Scientist: The target is a lipocalin family protein from Hymenobacter: MKNLFLVSVLSATLFSCQKEGVAQAELNDYPQTWRLVKMTGQFPASVTTGSALPWQETLAFRADSTFTKTRKQGDQKAETTGTFSLRRNADRQSVILTYPSKQELVNNCVASPKETLIFNADTLVSSALACDGPRLEYKLAQ

The starting design is a 64-residue minibinder: SILKEFKEVMTETVKLLRKLGFSKEEQVAVLYEIAKGYMKILKDSPEYEDFVEFFIEIVFKVLN

Predicted complex (target, then binder):
Amino acid sequence: MKNLFLVSVLSATLFSCQKEGVAQAELNDYPQTWRLVKMTGQFPASVTTGSALPWQETLAFRADSTFTKTRKQGDQKAETTGTFSLRRNADRQSVILTYPSKQELVNNCVASPKETLIFNADTLVSSALACDGPRLEYKLAQ
Amino acid sequence: SILKEFKEVMTETVKLLRKLGFSKEEQVAVLYEIAKGYMKILKDSPEYEDFVEFFIEIVFKVLN
């Protein structure tokens, strides 16, 4: 029965690793790139995805706690690099992006050069709906 | 606190709108108008990140 005990121990270990990974793991294997996959506009909102998105956008996260946001719209490209921090608030996991300046790439409703994103399952979500801006959903790319 | 009030108002509003049979799009539109009002108060507050996080989460719950 030696092999049955080893299988049981391995299974328990894997589940423990998954729990620890949920708190930090969504940004625990750097570099990571997240791609904009869905945009939700205002009421009456239309959801846009894929080639219907008004722009293409990525968030690249690096081990040194820096991020790069790249936005492509037609032939125009905008890119900026800043820092990020992870924040845990009870049952929420979030990322706070700090940009070098207030700029168009910052999806927020305030003068601050900070953007808040929330992890929700396999999705990273940013919203400026409170000021007539978009809700942006990203998924992990490779 | 104003943030605590915001959270309670948003939560109770979703419960009411669901009971009344509002579509998820209509519910988001109402939550959006409430959030615009509170954002004017909270935008320079140290509670701003918590406000944004809660708003994103409750909209996600309504849409899914």
């Amino acid at each position: 029965m030696k092999n049955l005990f080893l299988v049981s121990v391995l299974s328990a270990t894997l589940f423990s690793c998954q729990k620890e990974g949920v708190a930090q793991a969504e940004l625990n294997d750097y570099p990571q790139t997240w791609r904009l996959v869905k945009m939700t506009g205002q009421f009456p909102a239309s959801v846009t995805t894929g080639s219907a998105l008004p722009w293409q956008e990525t968030l690249a996260f690096r081990a040194d706690s820096t991020f790069t946001k790249t936005r492509k719209q037609g032939d125009q490209k905008a890119e900026t690099t800043g820092t990020f921090s992870l924040r845990r608030n009870a049952d929420r996991q979030s990322v706070i992006l700090t940009y070098p300046s207030k700029q168009e790439l910052v999806n927020n409703c305030v003068a601050s050069p900070k953007e808040t994103l929330i992890f929700n399952a396999d999705t990273l979500v940013s919203s400026a709906l409170a000021c007539d801006g978009p809700r942006l959903e990203y998924k992990l790319a490779q | 606190s104003i943030l605590k009030e915001f959270k309670e108002v948003m939560t109770e509003t979703v419960k009411l709108l669901r009971k009344l049979g509002f579509s998820k799009e209509e519910q988001v539109a109402v939550l959006y108008e409430i959030a615009k009002g509170y954002m004017k108060i909270l935008k320079d507050s140290p509670e701003y990140e918590d406000f944004v996080e809660f708003f994103i989460e409750i909209v996600f719950k309504v849409l899914n």

Where do they meet?

Colleague: The binder's helix 3 lies across target strands bearing Ile118 and Val125, flanked by Arg87, Arg92 and Arg135. Helices 2 and 3 also meet target loops around Val110 and Ala130. All structures and outcomes here are model predictions, untested by experiment.

Scientist: The first round swaps a binder loop residue, D44N. What happens?

Colleague: Predicted binding is essentially unchanged. Asp44 has no stable contact to lose, though the variant cannot be placed reliably. The starting design remains the baseline, the best so far.

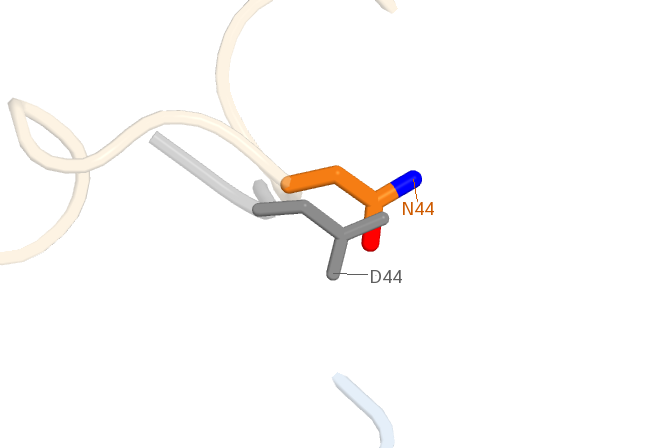
D44N, with no target residue near enough to draw; close-ups show old side chains in gray, new ones in orange and target residues in blue. Each close-up shows one of several predicted models, with close polar atoms joined by dashes; the description keeps to bonds found in a majority of the models.

Scientist: What about A29E, in helix 2?

Colleague: It ranks about level and is not kept. Ala29 rests against the target's Phe43, while glutamate only grazes Gln42, Phe43 and Pro44, so that small contact seems dispensable.

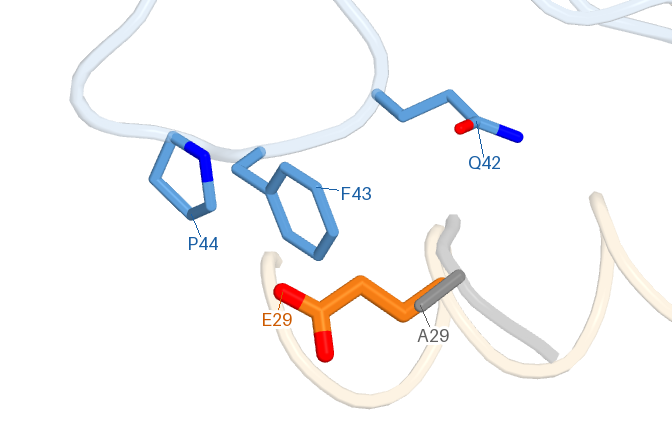
A29E with target Gln42, Phe43 and Pro44.

Scientist: And F54Y+F55Y+I56K, in helix 3?

Colleague: Computed binding goes down, with no dependable pose. In the baseline, Phe54 skims the target's Arg92, Phe55 lies against Leu129 and Ala130, and Ile56 covers Ile118, Val125, Ser126 and Ser127. Burying a lysine charge there is plausibly costly, but the swaps aren't separated.

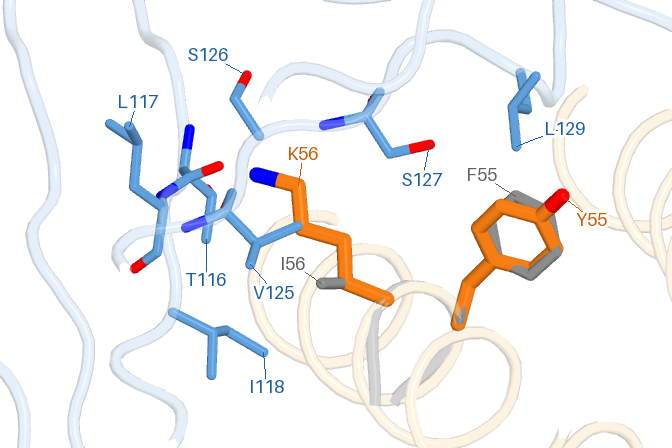
I56K and F55Y laid onto the earlier pose, with target Ile118, Val125, Ser127 and Leu129.

Scientist: How does D50G+F54R+I56T fare, in the same helix?

Colleague: It comes out behind in the prediction, and its placement is uncertain. Glycine removes Asp50's salt bridge to the target's Arg87 and hydrogen bond to Asn89. Arg54 could repel the target's Arg92, and threonine offers less hydrophobic surface than Ile56. Any of these might contribute.

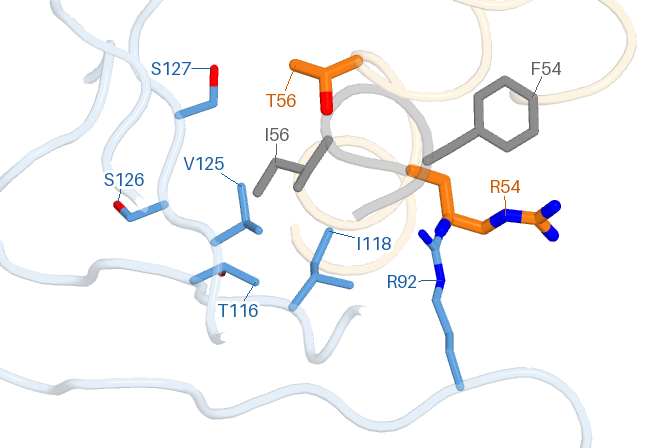
I56T and F54R with target Arg92, Ile118 and Val125.

Scientist: What does Y48W+F60Q do, at opposite ends of helix 3?

Colleague: The ranking hardly moves, so the baseline stays. Tyr48 touches the target's Val110, and tryptophan also reaches Cys109. Gln60 keeps phenylalanine's contact with Asn120 and adds hydrogen bonds to Asn120 and Arg135. The binder's Glu53 loses touch with Thr116, so gains and losses may cancel.

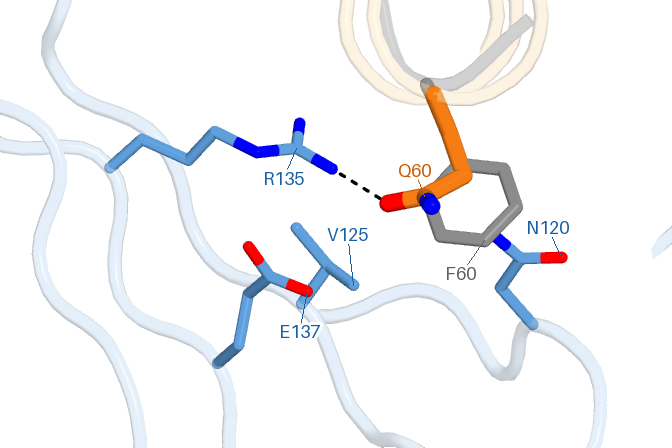
F60Q with target Asn120, Val125 and Arg135.

Scientist: And D50E alone?

Colleague: Predicted binding holds steady, and the swap is dropped. The longer acid trades the target's Arg87 and Asn89 for a salt bridge with Arg92, while the binder's Glu49 takes over Arg87. The charge pairs rearrange without evident benefit.

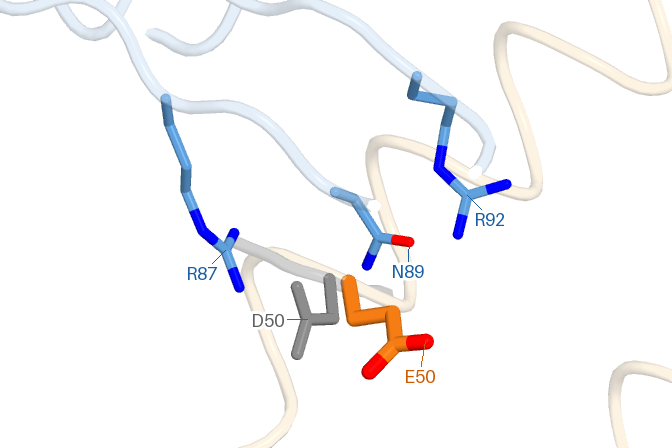
D50E with target Arg87, Asn89 and Arg92.

Scientist: What comes of E26Q+Y32F in helix 2, together with E53Q in helix 3?

Colleague: The variant E26Q+Y32F+E53Q ranks lower and has no trustworthy pose. Glu26 has no regular partner, Tyr32 leans on the target's Gln42 and Leu129, and Glu53 pairs with Arg87 and hydrogen-bonds to Ser94. Two charges and a hydroxyl disappear together, leaving the cause unresolved.

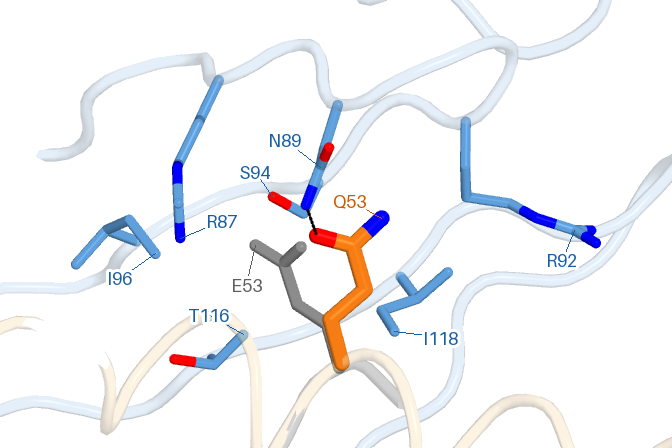
E53Q with target Arg87, Ser94, Thr116 and Ile118.

Scientist: How about A29E+D44N+F60N?

Colleague: Computed binding goes up sharply, making this the new baseline. Asn60 still sits against the target's Asn120 and now hydrogen-bonds to Arg135. Glu29 shifts from Phe43 to Pro44, and Asn44 stays clear of the target. Elsewhere, the binder's Glu49 pairs with Arg87 and its Asn64 bonds to Asn120, though Glu53 leaves Thr116.

A29E and D44N did little individually, which points to F60N or the combination. A small amide plausibly suits this polar edge better than a ring, although the longer glutamine brought no gain alongside Y48W.

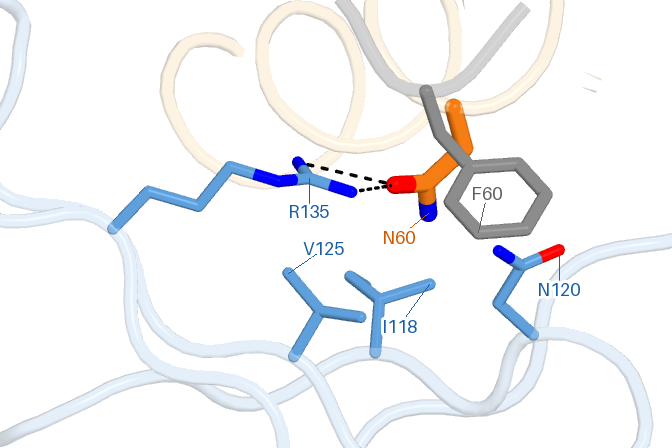
F60N with target Asn120, Val125 and Arg135.

Scientist: What follows from Q27M+V30K+D50E?

Colleague: Predicted binding is improved, and all three carry forward. Positions 27 and 30, in helix 2, make no lasting target contact before or after. Glu50 keeps the hydrogen bond to the target's Asn89 and switches from Arg87 to Arg92, while the binder's Glu53 regains Thr116. D50E was neutral earlier, so the gain could reflect its new context or the other swaps.

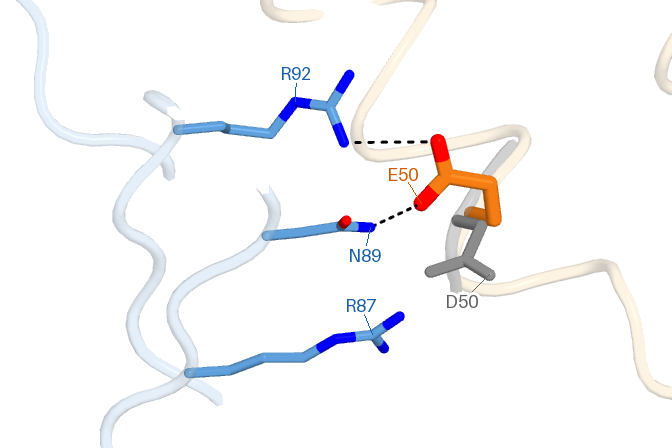
D50E with target Arg87, Asn89 and Arg92.

Scientist: And K36H+E49Q+N60P, across helices 2 and 3?

Colleague: That comes out behind in the prediction. His36 bonds to the backbone of the target's Ala130 but lacks lysine's salt bridge to Asp132. Gln49 bonds to Thr116 but gives up the charge pair with Arg87. Pro60 loses the Asn120 contact and the bond to Arg135, and may distort the helix. The binder's Glu50 also parts from Arg92. The new bonds apparently don't repay these losses.

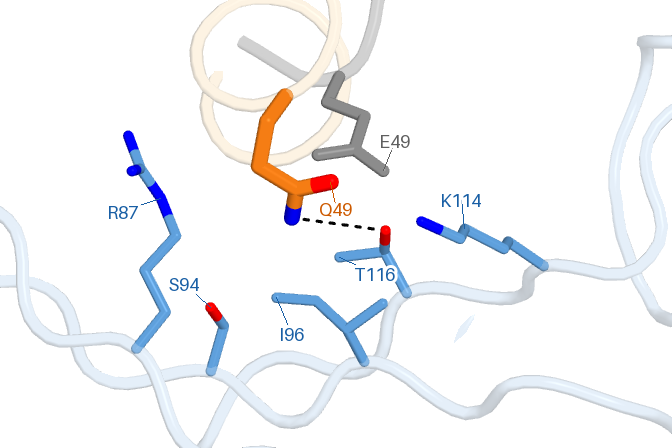
E49Q with target Arg87, Ile96 and Thr116.

Scientist: What about E12L+K43P, in helix 1 and the loop before helix 3?

Colleague: The pair ranks higher and joins the baseline. Neither new residue holds a target contact, and the old Lys43 only brushed the target's Val110. However, the binder's Tyr48 now reaches Asn108 and Cys109, and its Phe51 meets Ala130. Proline may stiffen the loop and position helix 3, though Leu12 could also contribute.

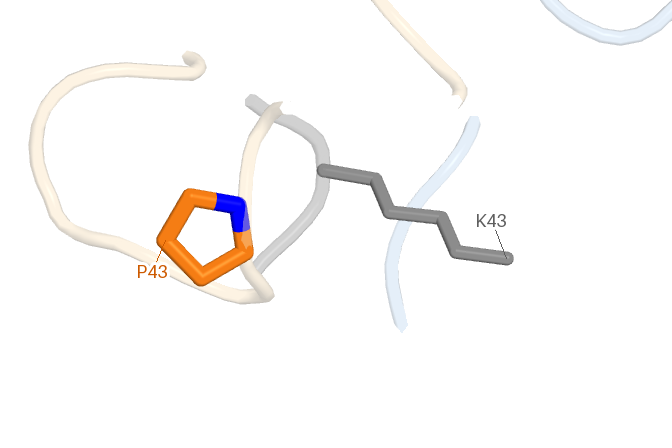
K43P, with the old binder laid onto the new pose and no target residue near enough to draw.

Scientist: Where does K36I+I56H+N60S land?

Colleague: Far behind in the prediction, without a reliable pose. Isoleucine cannot replace Lys36's bridge to the target's Asp132, histidine brings a polar ring to the Ile118 and Val125 patch, and serine may be too short for Arg135. Every variant replacing Ile56 so far has fallen behind, though always with other swaps.

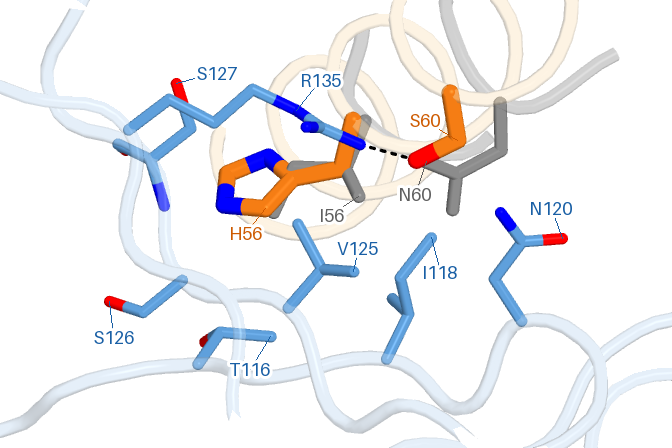
I56H and N60S with target Ile118, Asn120, Val125 and Arg135.

Scientist: And Y48V by itself?

Colleague: Predicted binding is greatly reduced. Tyr48 spans the target's Asn108, Cys109 and Val110 and hydrogen-bonds to the Cys109 backbone, whereas valine reaches only Val110. The binder's Met39 and Phe51 also lose Ala130, and its Val52 loses Thr116. This single swap suggests that tyrosine helps seat the surrounding interface.

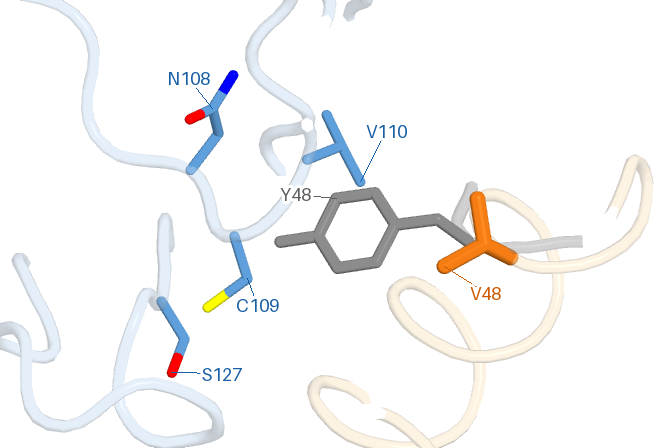
Y48V with target Asn108, Cys109 and Val110.

Scientist: What does Y32H+Y48F+L63Q give?

Colleague: Computed binding drops steeply. His32 loses the target's Gln42 but stays on Leu129 and bonds to its backbone. Near the end of helix 3, Gln63 bonds to Arg135, which leucine hardly reached. Phe48 retains only Val110, suggesting that the tyrosine hydroxyl matters, although the other swaps may share the blame.

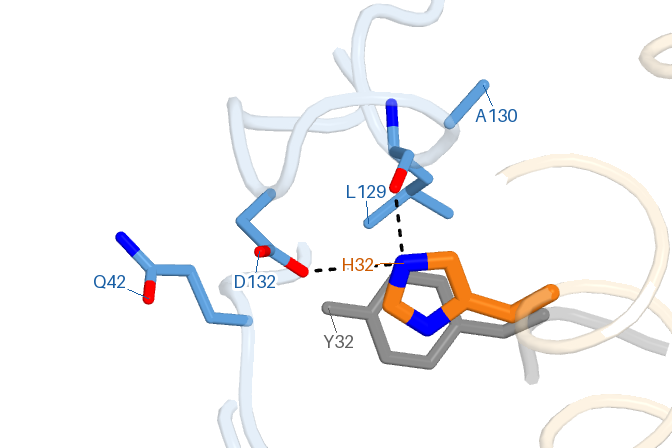
Y32H with target Gln42, Leu129 and Ala130.

Scientist: How about S1D+P43K+N60D?

Colleague: It ranks much lower. Position 1, at the binder's tip, stays away from the target. Asp60 bonds to the target's Asn120 and forms a salt bridge with Arg135, but sits near the like-charged Glu137. With Lys43 restored, the binder's Tyr48 loses Asn108 and Cys109, consistent with proline supporting that contact. Repulsion, the loop change or both could explain the fall.

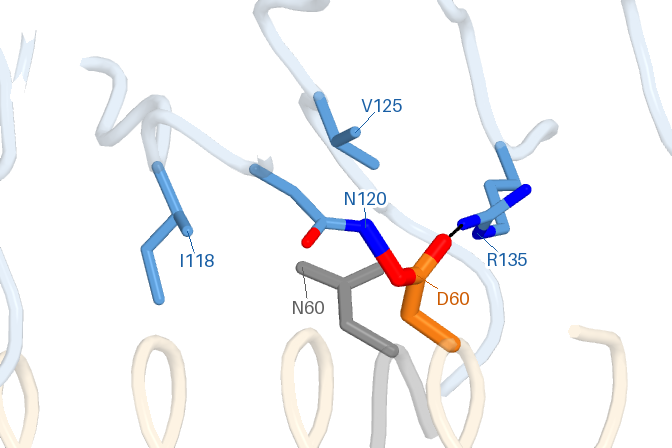
N60D with target Asn120, Val125 and Arg135.

Scientist: And K36M+Y48H?

Colleague: Predicted binding is substantially reduced. Met36 keeps the target's Ala130 but cannot pair with Asp132, and His48 touches only Val110, losing the Cys109 backbone bond. The binder's Phe51 also slips off Ala130, and its Ile56 off Ser126. The cost can't be divided between the swaps.

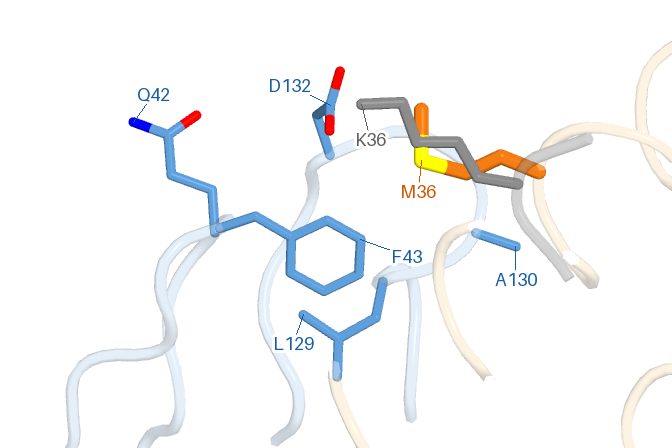
K36M with target Leu129, Ala130 and Asp132.

Scientist: What happens with E53Q alone?

Colleague: Computed binding stays about the same, and the baseline keeps glutamate. Glutamine gives up salt bridges to the target's Arg87 and Arg92 and the hydrogen bond to Ser94, yet still lies against Arg92, Thr116 and Ile118. Shape may matter more than charge here, perhaps because neighboring binder acids can serve those arginines.

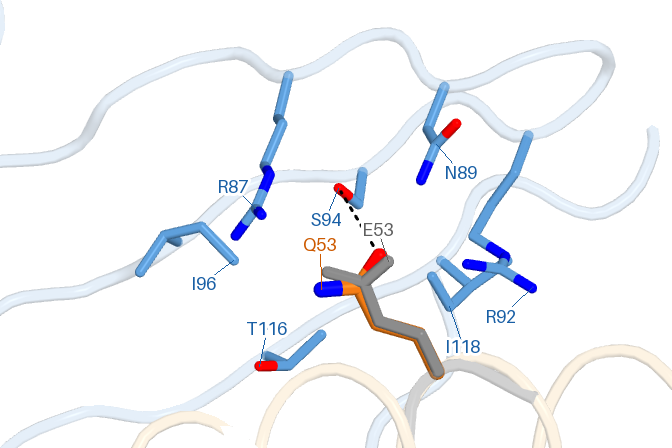
E53Q with target Arg87, Arg92, Ser94 and Ile118.

Scientist: And I34L, in helix 2?

Colleague: It comes out ahead in the prediction and becomes the baseline. Neither side chain has a steady target contact. The binder's Ala35 gains the target's Ala130, while its Glu57 loses a salt bridge to Arg92. Leucine generally favors helices and may adjust internal packing, but the contacts don't settle the reason.

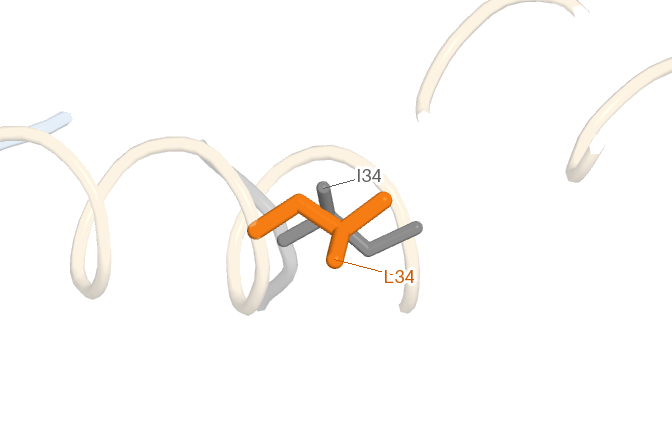
I34L, with no target residue near enough to draw.

Scientist: What does Y48V do on this baseline?

Colleague: Computed binding again goes down sharply. Valine keeps only the target's Val110, losing Asn108 and Cys109, and the binder's Met39, Phe51 and Val52 shed the same contacts as before. Leu34 doesn't compensate, so tyrosine stays.

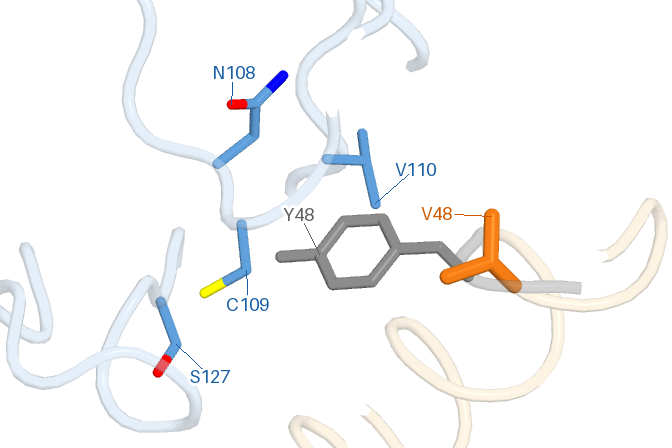
Y48V with target Asn108, Cys109 and Val110.

Scientist: Which design is best overall?

Colleague: The one carrying E12L+Q27M+A29E+V30K+I34L+K43P+D44N+D50E+F60N. It ranks far higher than the start, with a confidently predicted interface. Its sequence is: SILKEFKEVMTLTVKLLRKLGFSKEEMVEKLYELAKGYMKILPNSPEYEEFVEFFIEIVNKVLN

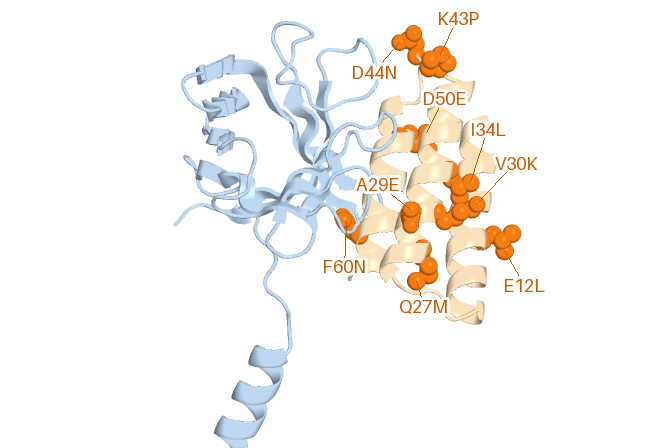
The final complex, with the target pale blue, the binder pale orange and side chains that differ from the start as orange spheres.

Scientist: So what does this target want from a binder?

Colleague: The predictions favor tyrosine at binder position 48, covering the target's Asn108 to Val110 and bonding to the Cys109 backbone. They also favor hydrophobic Ile56 over Ile118 and Val125, although that evidence comes from combined swaps. The binder's Tyr32, Ala35, Met39, Phe51 and Phe55 supply packing around the target's Leu129 and Ala130.

At the edges, the favored design has Lys36 facing the target's Asp132, neutral Asn60 meeting Asn120 and Arg135, and acids at 49 and 53 facing Arg87 and Arg92, though the charge at 53 appears dispensable. Behind the interface, the predictions favor Leu34 and, less certainly, Pro43.

They argue most clearly against shrinking Tyr48 to valine. Phenylalanine or histidine at 48, polar residues at 56, loss of the lysine at 36, and proline, serine or aspartate at 60 are also best avoided, though each appears only alongside other swaps.